Scientist: The target is a periplasmic heavy metal sensor from Bacteroidales, possibly just one domain.

Target sequence: MKKQVLLIVLMAFGWLTGLSAQQKGPHNFSPQKFREEMEEFIILSTGMTALDAKNFFPLYHELHDKQRKINKEIMKLKRIHKKENPTEKECKECVERITELKVESAELEQAYFKKMCKVVSPKKVHAVMIAEDKFHRRMLQNIPNNKRFIKLIPSQCPAK

Starting binder, a 94-residue minibinder: DEDEDEELDEEEEELLKSFEKVIKKLSKSKSSSKSKKKKKIEAALDIIEEIADYANPKLVEAASKLISKLFKSLDILEFIEQTLRYIMYLVLYM

Modelled complex:
């Protein structure tokens, strides 16, 4: 019941793309406050119960924290392109390590999605994936020069 | 549990200083032509792209705090802040 009322209010305002509610102040940029905003969006989009959310989000944040550490390492390895004349050996080692890290991240995602499916259900986990895509697209649509930032998305092609 | 974010290293501190300089110039350019404002916005966005390469939420947060300190009265700073919000999303979830 409360979920439906809150969802209707958010939909009526066009809130997701940062009109009035999402743009309420600079203090929403702390990582913790951003995570709280993401939780609220997912709950509203999926219809998760309060009990679902209590069991789901610790796993969700744990997965993304681990994947963020992996991505930081990948980005550090990619910064070798800023070095003047890296050797063939150095580049080979970076490529091999980057691909190993991508496999590791995918294996983490698979393991955590199995845990999430047991805690809430596969239907709700699938709905979370859709909510994430929707949130991402709306945030990208609201920034100027979004084409220059599309290239920061892993595995995304700007032409699509 | 573990350390969510690392403290800023020297490269990240230098990048933040560069961002601060550009944002200060942008906040002071009230009467600039559209062409001059566009160039300053692009310079800020160039630094934001470089910030994203470090994949560090603490760096993104620090950049956002610089905008907050300088003022909320300029629409241009709101656009830059929206871009930093997108970078935070990428860093945390992508």

What is the site like?

Colleague: It is largely helical, with flanking loops, and mixes hydrophobic patches with many basic side chains. All structures and outcomes here are computed, so each verdict reflects a prediction rather than an experiment.

Scientist: Starting with the binder's Glu4Arg/Asp46Arg/Lys72Tyr, how is binding affected?

Colleague: It isn't, really, in the prediction, so the starting design remains the running best. Positions 4 and 72 make no lasting contact before or after. The pose shifts, and binder residues 46 and 49 lose their salt bridges to target Arg148. New contacts with the target's Phe149, Leu152 and Pro154 may compensate.

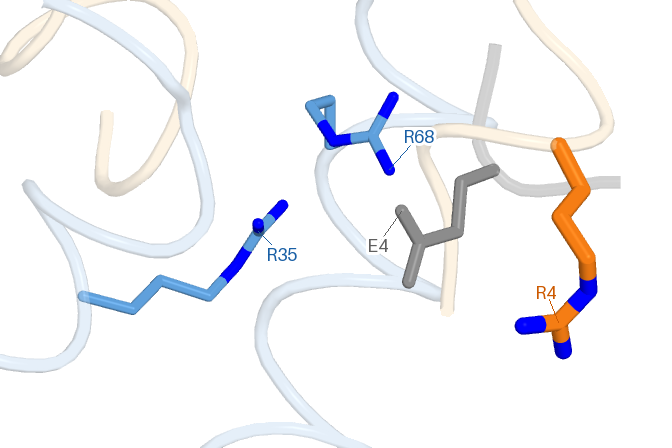
Glu4Arg with target Arg35 and Arg68; close-ups show the old side chain gray, the new one orange and target residues blue. Dashes in these pictures mark polar contacts in a single prediction; a bond that most other predictions lack is treated as absent in the text.

Scientist: If the running best acquires Asp3Phe, which way does binding move?

Colleague: Upward, the prediction says, and the replacement stays. The loop aspartate has no stable partner, whereas phenylalanine rests against the target's Pro31, Gln32, Arg35 and Arg68. A ring can cover proline and the carbon stems of long side chains, probably anchoring this loop.

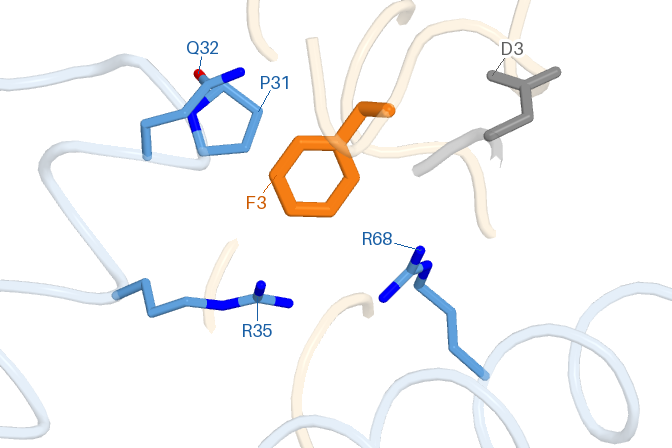
Asp3Phe with target Pro31, Gln32, Arg35 and Arg68, the old binder overlaid on the new pose.

Scientist: How does Ala55Met look?

Colleague: Very promising: predicted binding improves greatly, and it is carried forward. Alanine in this loop already meets target Lys72 and Met75. Methionine keeps both and reaches Asn71, so its longer, flexible chain probably fills space that alanine leaves empty.

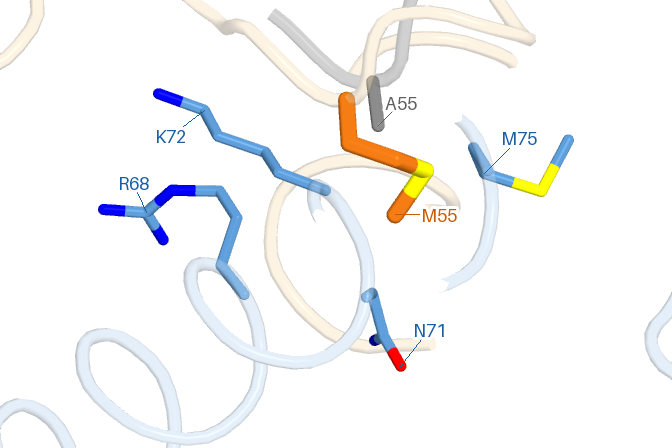
Ala55Met with target Arg68, Asn71, Lys72 and Met75.

Scientist: How is binding affected by Arg85Tyr?

Colleague: Very negatively in the prediction, so we keep arginine. From the fourth helix, it lies against target Phe29, Phe34 and Met139 and forms a salt bridge with Glu37. Tyrosine retains the phenylalanines but loses Met139 and offers Glu37 only a hydrogen bond, and the pose shifts. Charge and reach both seem to matter.

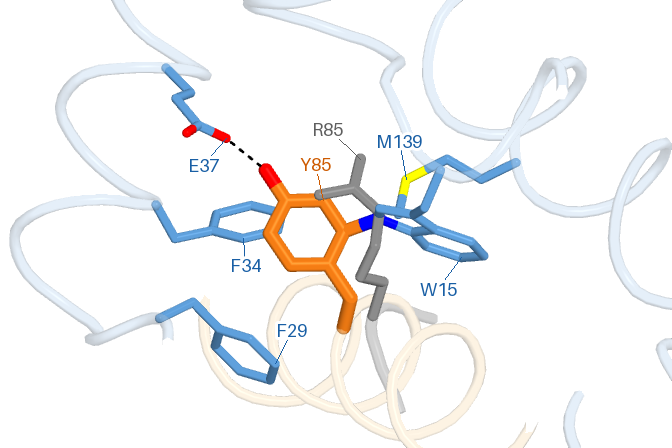
Arg85Tyr with target Phe29, Phe34, Glu37 and Met139.

Scientist: Suppose we add Glu42Asp/Leu45Phe/Tyr89Phe. Where does binding go?

Colleague: Up, according to the prediction, making this mutant the running best. In the second helix, Asp42 forms a salt bridge with target Arg148, which glutamate only grazes, and Phe45 adds Leu152 to leucine's contacts with Arg148 and Phe149. Phe89, lacking the hydroxyl, keeps target Phe34, Phe135 and His136 and gains Met139. Any of these could contribute.

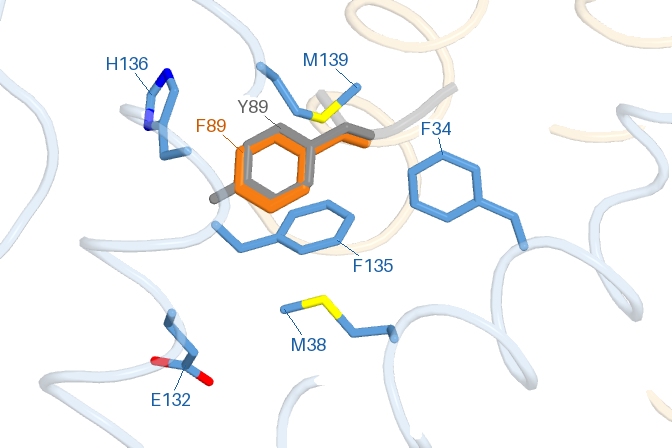
Tyr89Phe with target Phe34, Phe135, His136 and Met139.

Scientist: What is the outlook for Leu74Met?

Colleague: Very poor: predicted binding falls sharply, so leucine stays. Leu74, in the fourth helix, has no persistent target contact, and the mutant cannot be placed reliably on the target. Contacts don't explain this; perhaps leucine supports the binder's own fold.

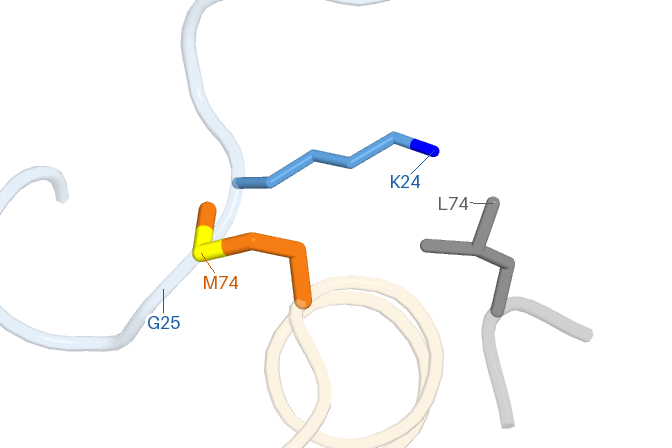
Leu74Met with target Lys24 and Gly25, the mutant overlaid on the earlier pose.

Scientist: How is binding affected by Asp53Leu/Pro57Gln/Phe89Leu?

Colleague: The prediction is strongly negative, and none is kept. The pose shifts, and binder residue 53 moves its backbone hydrogen bond from target Arg79 to Arg68. Gln57 only brushes Pro31, where proline sits against both Pro31 and Arg68. Leu89 loses Phe34 and Met139, suggesting it underfills the site, though the blame can't be assigned to one replacement.

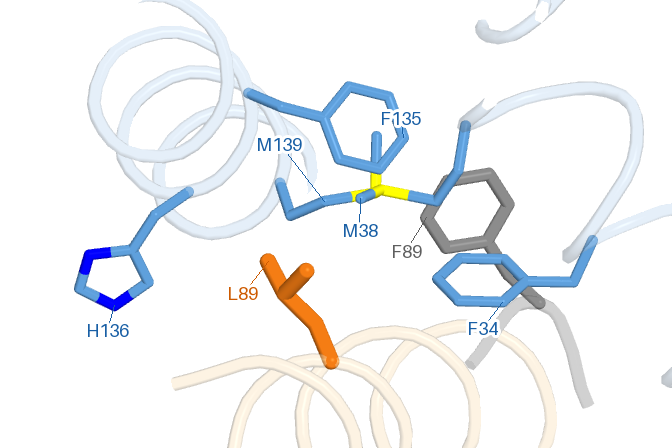
Phe89Leu with target Phe34, Phe135, His136 and Met139, the old binder overlaid on the new pose.

Scientist: If the running best takes Asp1Ser/Leu74Pro, which way does binding move?

Colleague: Steeply downward in the prediction, with a different pose, so both are dropped. Serine loses aspartate's hydrogen bond to target Gln32. Pro74, like leucine, has no regular target partner, but may disturb its helix. That fits a structural role for Leu74, although this pair doesn't isolate it.

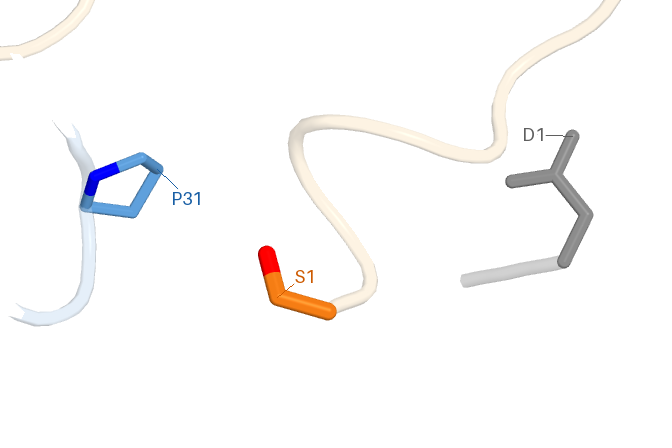
Asp1Ser with target Pro31, the old binder overlaid on the new pose.

Scientist: How does Glu49Trp look?

Colleague: Poor: predicted binding deteriorates, and glutamate remains. From the second helix, it pairs with target Arg148 and touches Leu152, while tryptophan finds no lasting partner. The binder's Asp42 and Asp46 also lose their bridges to Arg148, so the bulky ring apparently unsettles the whole acidic cluster.

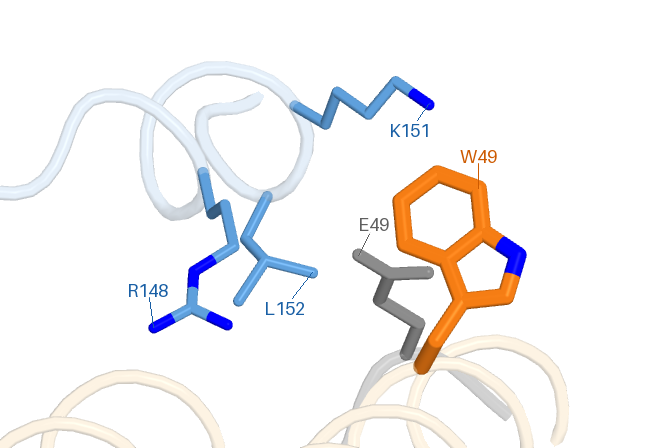
Glu49Trp with target Arg148, Lys151 and Leu152.

Scientist: Does Leu84Val affect binding?

Colleague: Not appreciably in the prediction, so it isn't adopted. Both side chains reach target Phe29 from the fourth helix, and the shorter one seems sufficient.

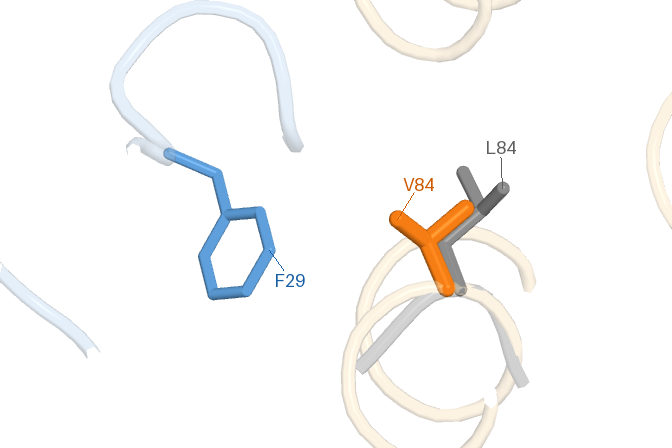
Leu84Val with target Phe29.

Scientist: And where would Asp53Tyr take binding?

Colleague: Probably nowhere; the prediction stays flat, and we keep aspartate. At the second helix's end, both touch target Met75 and hydrogen-bond through the backbone to Arg79, a bond that needs no particular side chain. The ring's added contact with Arg79 brings no evident benefit.

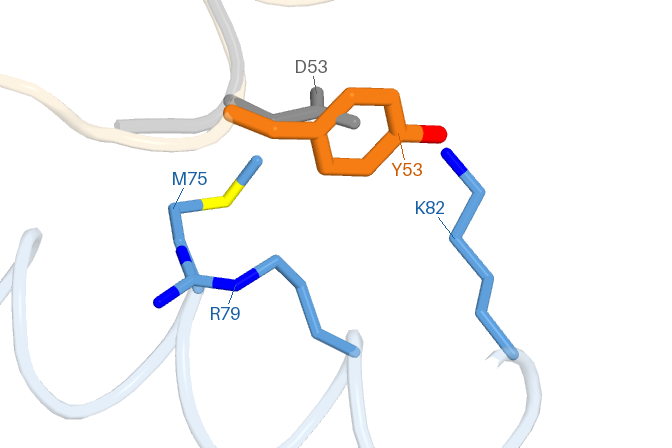
Asp53Tyr with target Met75, Arg79 and Lys82.

Scientist: How does Phe3Tyr/Tyr86Leu look?

Colleague: Very poor: predicted binding drops heavily, and both are discarded. Tyr3 holds target Pro31 but loses Gln32 and Arg35. Tyr86, in the fourth helix, hydrogen-bonds to target His136 and nestles among Met139, Leu140, Ile143, Phe149 and Ile153. Leucine keeps only Leu140 and Ile143, and the pose shifts. Losing that anchor is a plausible cause, but position 3 may share responsibility.

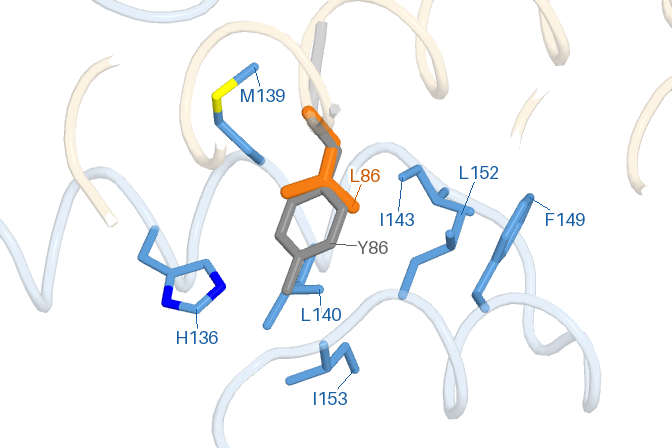
Tyr86Leu with target His136, Met139, Leu140, Ile143 and Phe149.

Scientist: How is binding affected by Glu81Leu?

Colleague: Hardly at all in the prediction, so the running best stands. Glutamate, in the fourth helix, lies against target Gly25 and Phe29, while leucine merely skims Phe29. These peripheral contacts seem to contribute little.

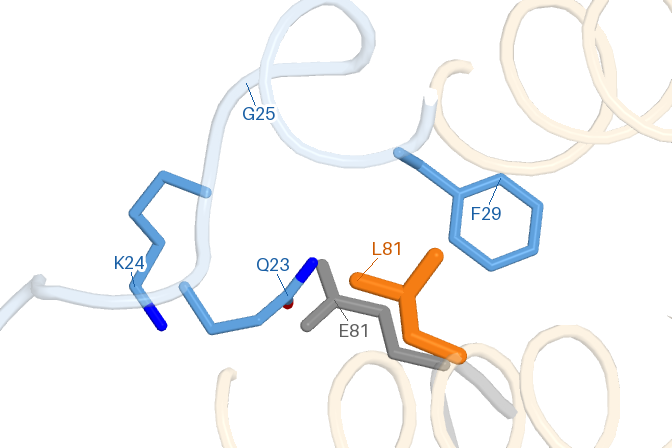
Glu81Leu with target Gly25 and Phe29.

Scientist: With Leu84Glu, which direction does binding take?

Colleague: Neither: it is predicted to stay about level, and leucine is retained. Glutamate still meets target Phe29, presumably through its carbon stem, while contacts around target Arg148 rearrange. Like valine, it suggests a tolerant position.

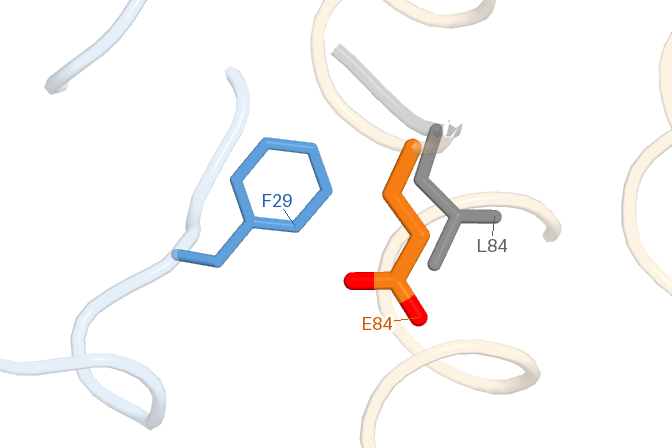
Leu84Glu with target Phe29.

Scientist: How does Ser64Phe/Met94Gln look?

Colleague: Promising: predicted binding improves, and both are kept. In the third helix, serine scarcely reaches target Phe29, whereas phenylalanine settles against Pro26 and Phe29. Terminal Gln94 loses methionine's backbone hydrogen bond to target Asn71 and only grazes His136. The ring is the likelier contributor, though neither replacement appears alone.

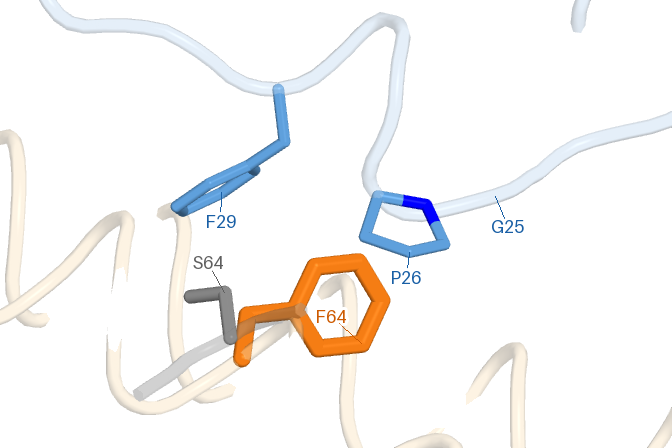
Ser64Phe with target Gly25, Pro26 and Phe29.

Scientist: Which design is best overall?

Colleague: The one carrying Asp3Phe/Glu42Asp/Leu45Phe/Ala55Met/Ser64Phe/Tyr89Phe/Met94Gln. It is predicted to bind far better than the start, with a confidently modelled interface.

Its sequence: DEFEDEELDEEEEELLKSFEKVIKKLSKSKSSSKSKKKKKIDAAFDIIEEIADYMNPKLVEAAFKLISKLFKSLDILEFIEQTLRYIMFLVLYQ

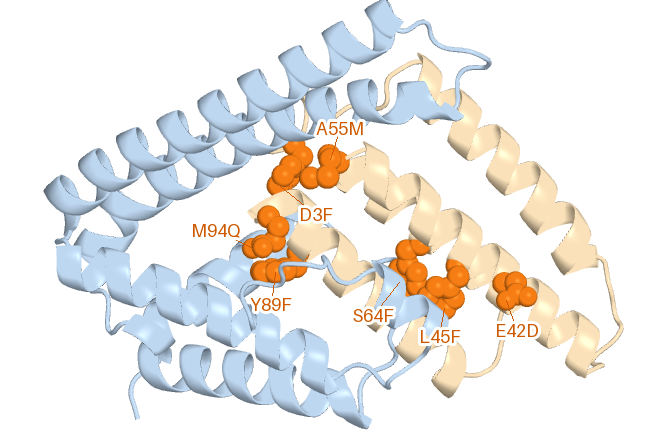
The final complex, with the target pale blue, the binder pale orange and side chains differing from the start as orange spheres.

Scientist: So what does this target want from a binder?

Colleague: The predictions favor a fourth helix presenting Arg85 to target Glu37, Tyr86 to His136 and its hydrophobic neighbors, and Phe89 to Phe34 and Phe135. Around that core, they favor methionine at 55 and phenylalanine at 3, and possibly at 45 and 64. Acidic side chains at 42, 46 and 49 suit target Arg148, though not every bridge seems essential. Binder positions 53, 81 and 84 tolerate the single replacements tried. The predictions argue against tyrosine at 85, tryptophan at 49 and disturbing Leu74, and, less certainly, against shrinking the rings at 86 and 89.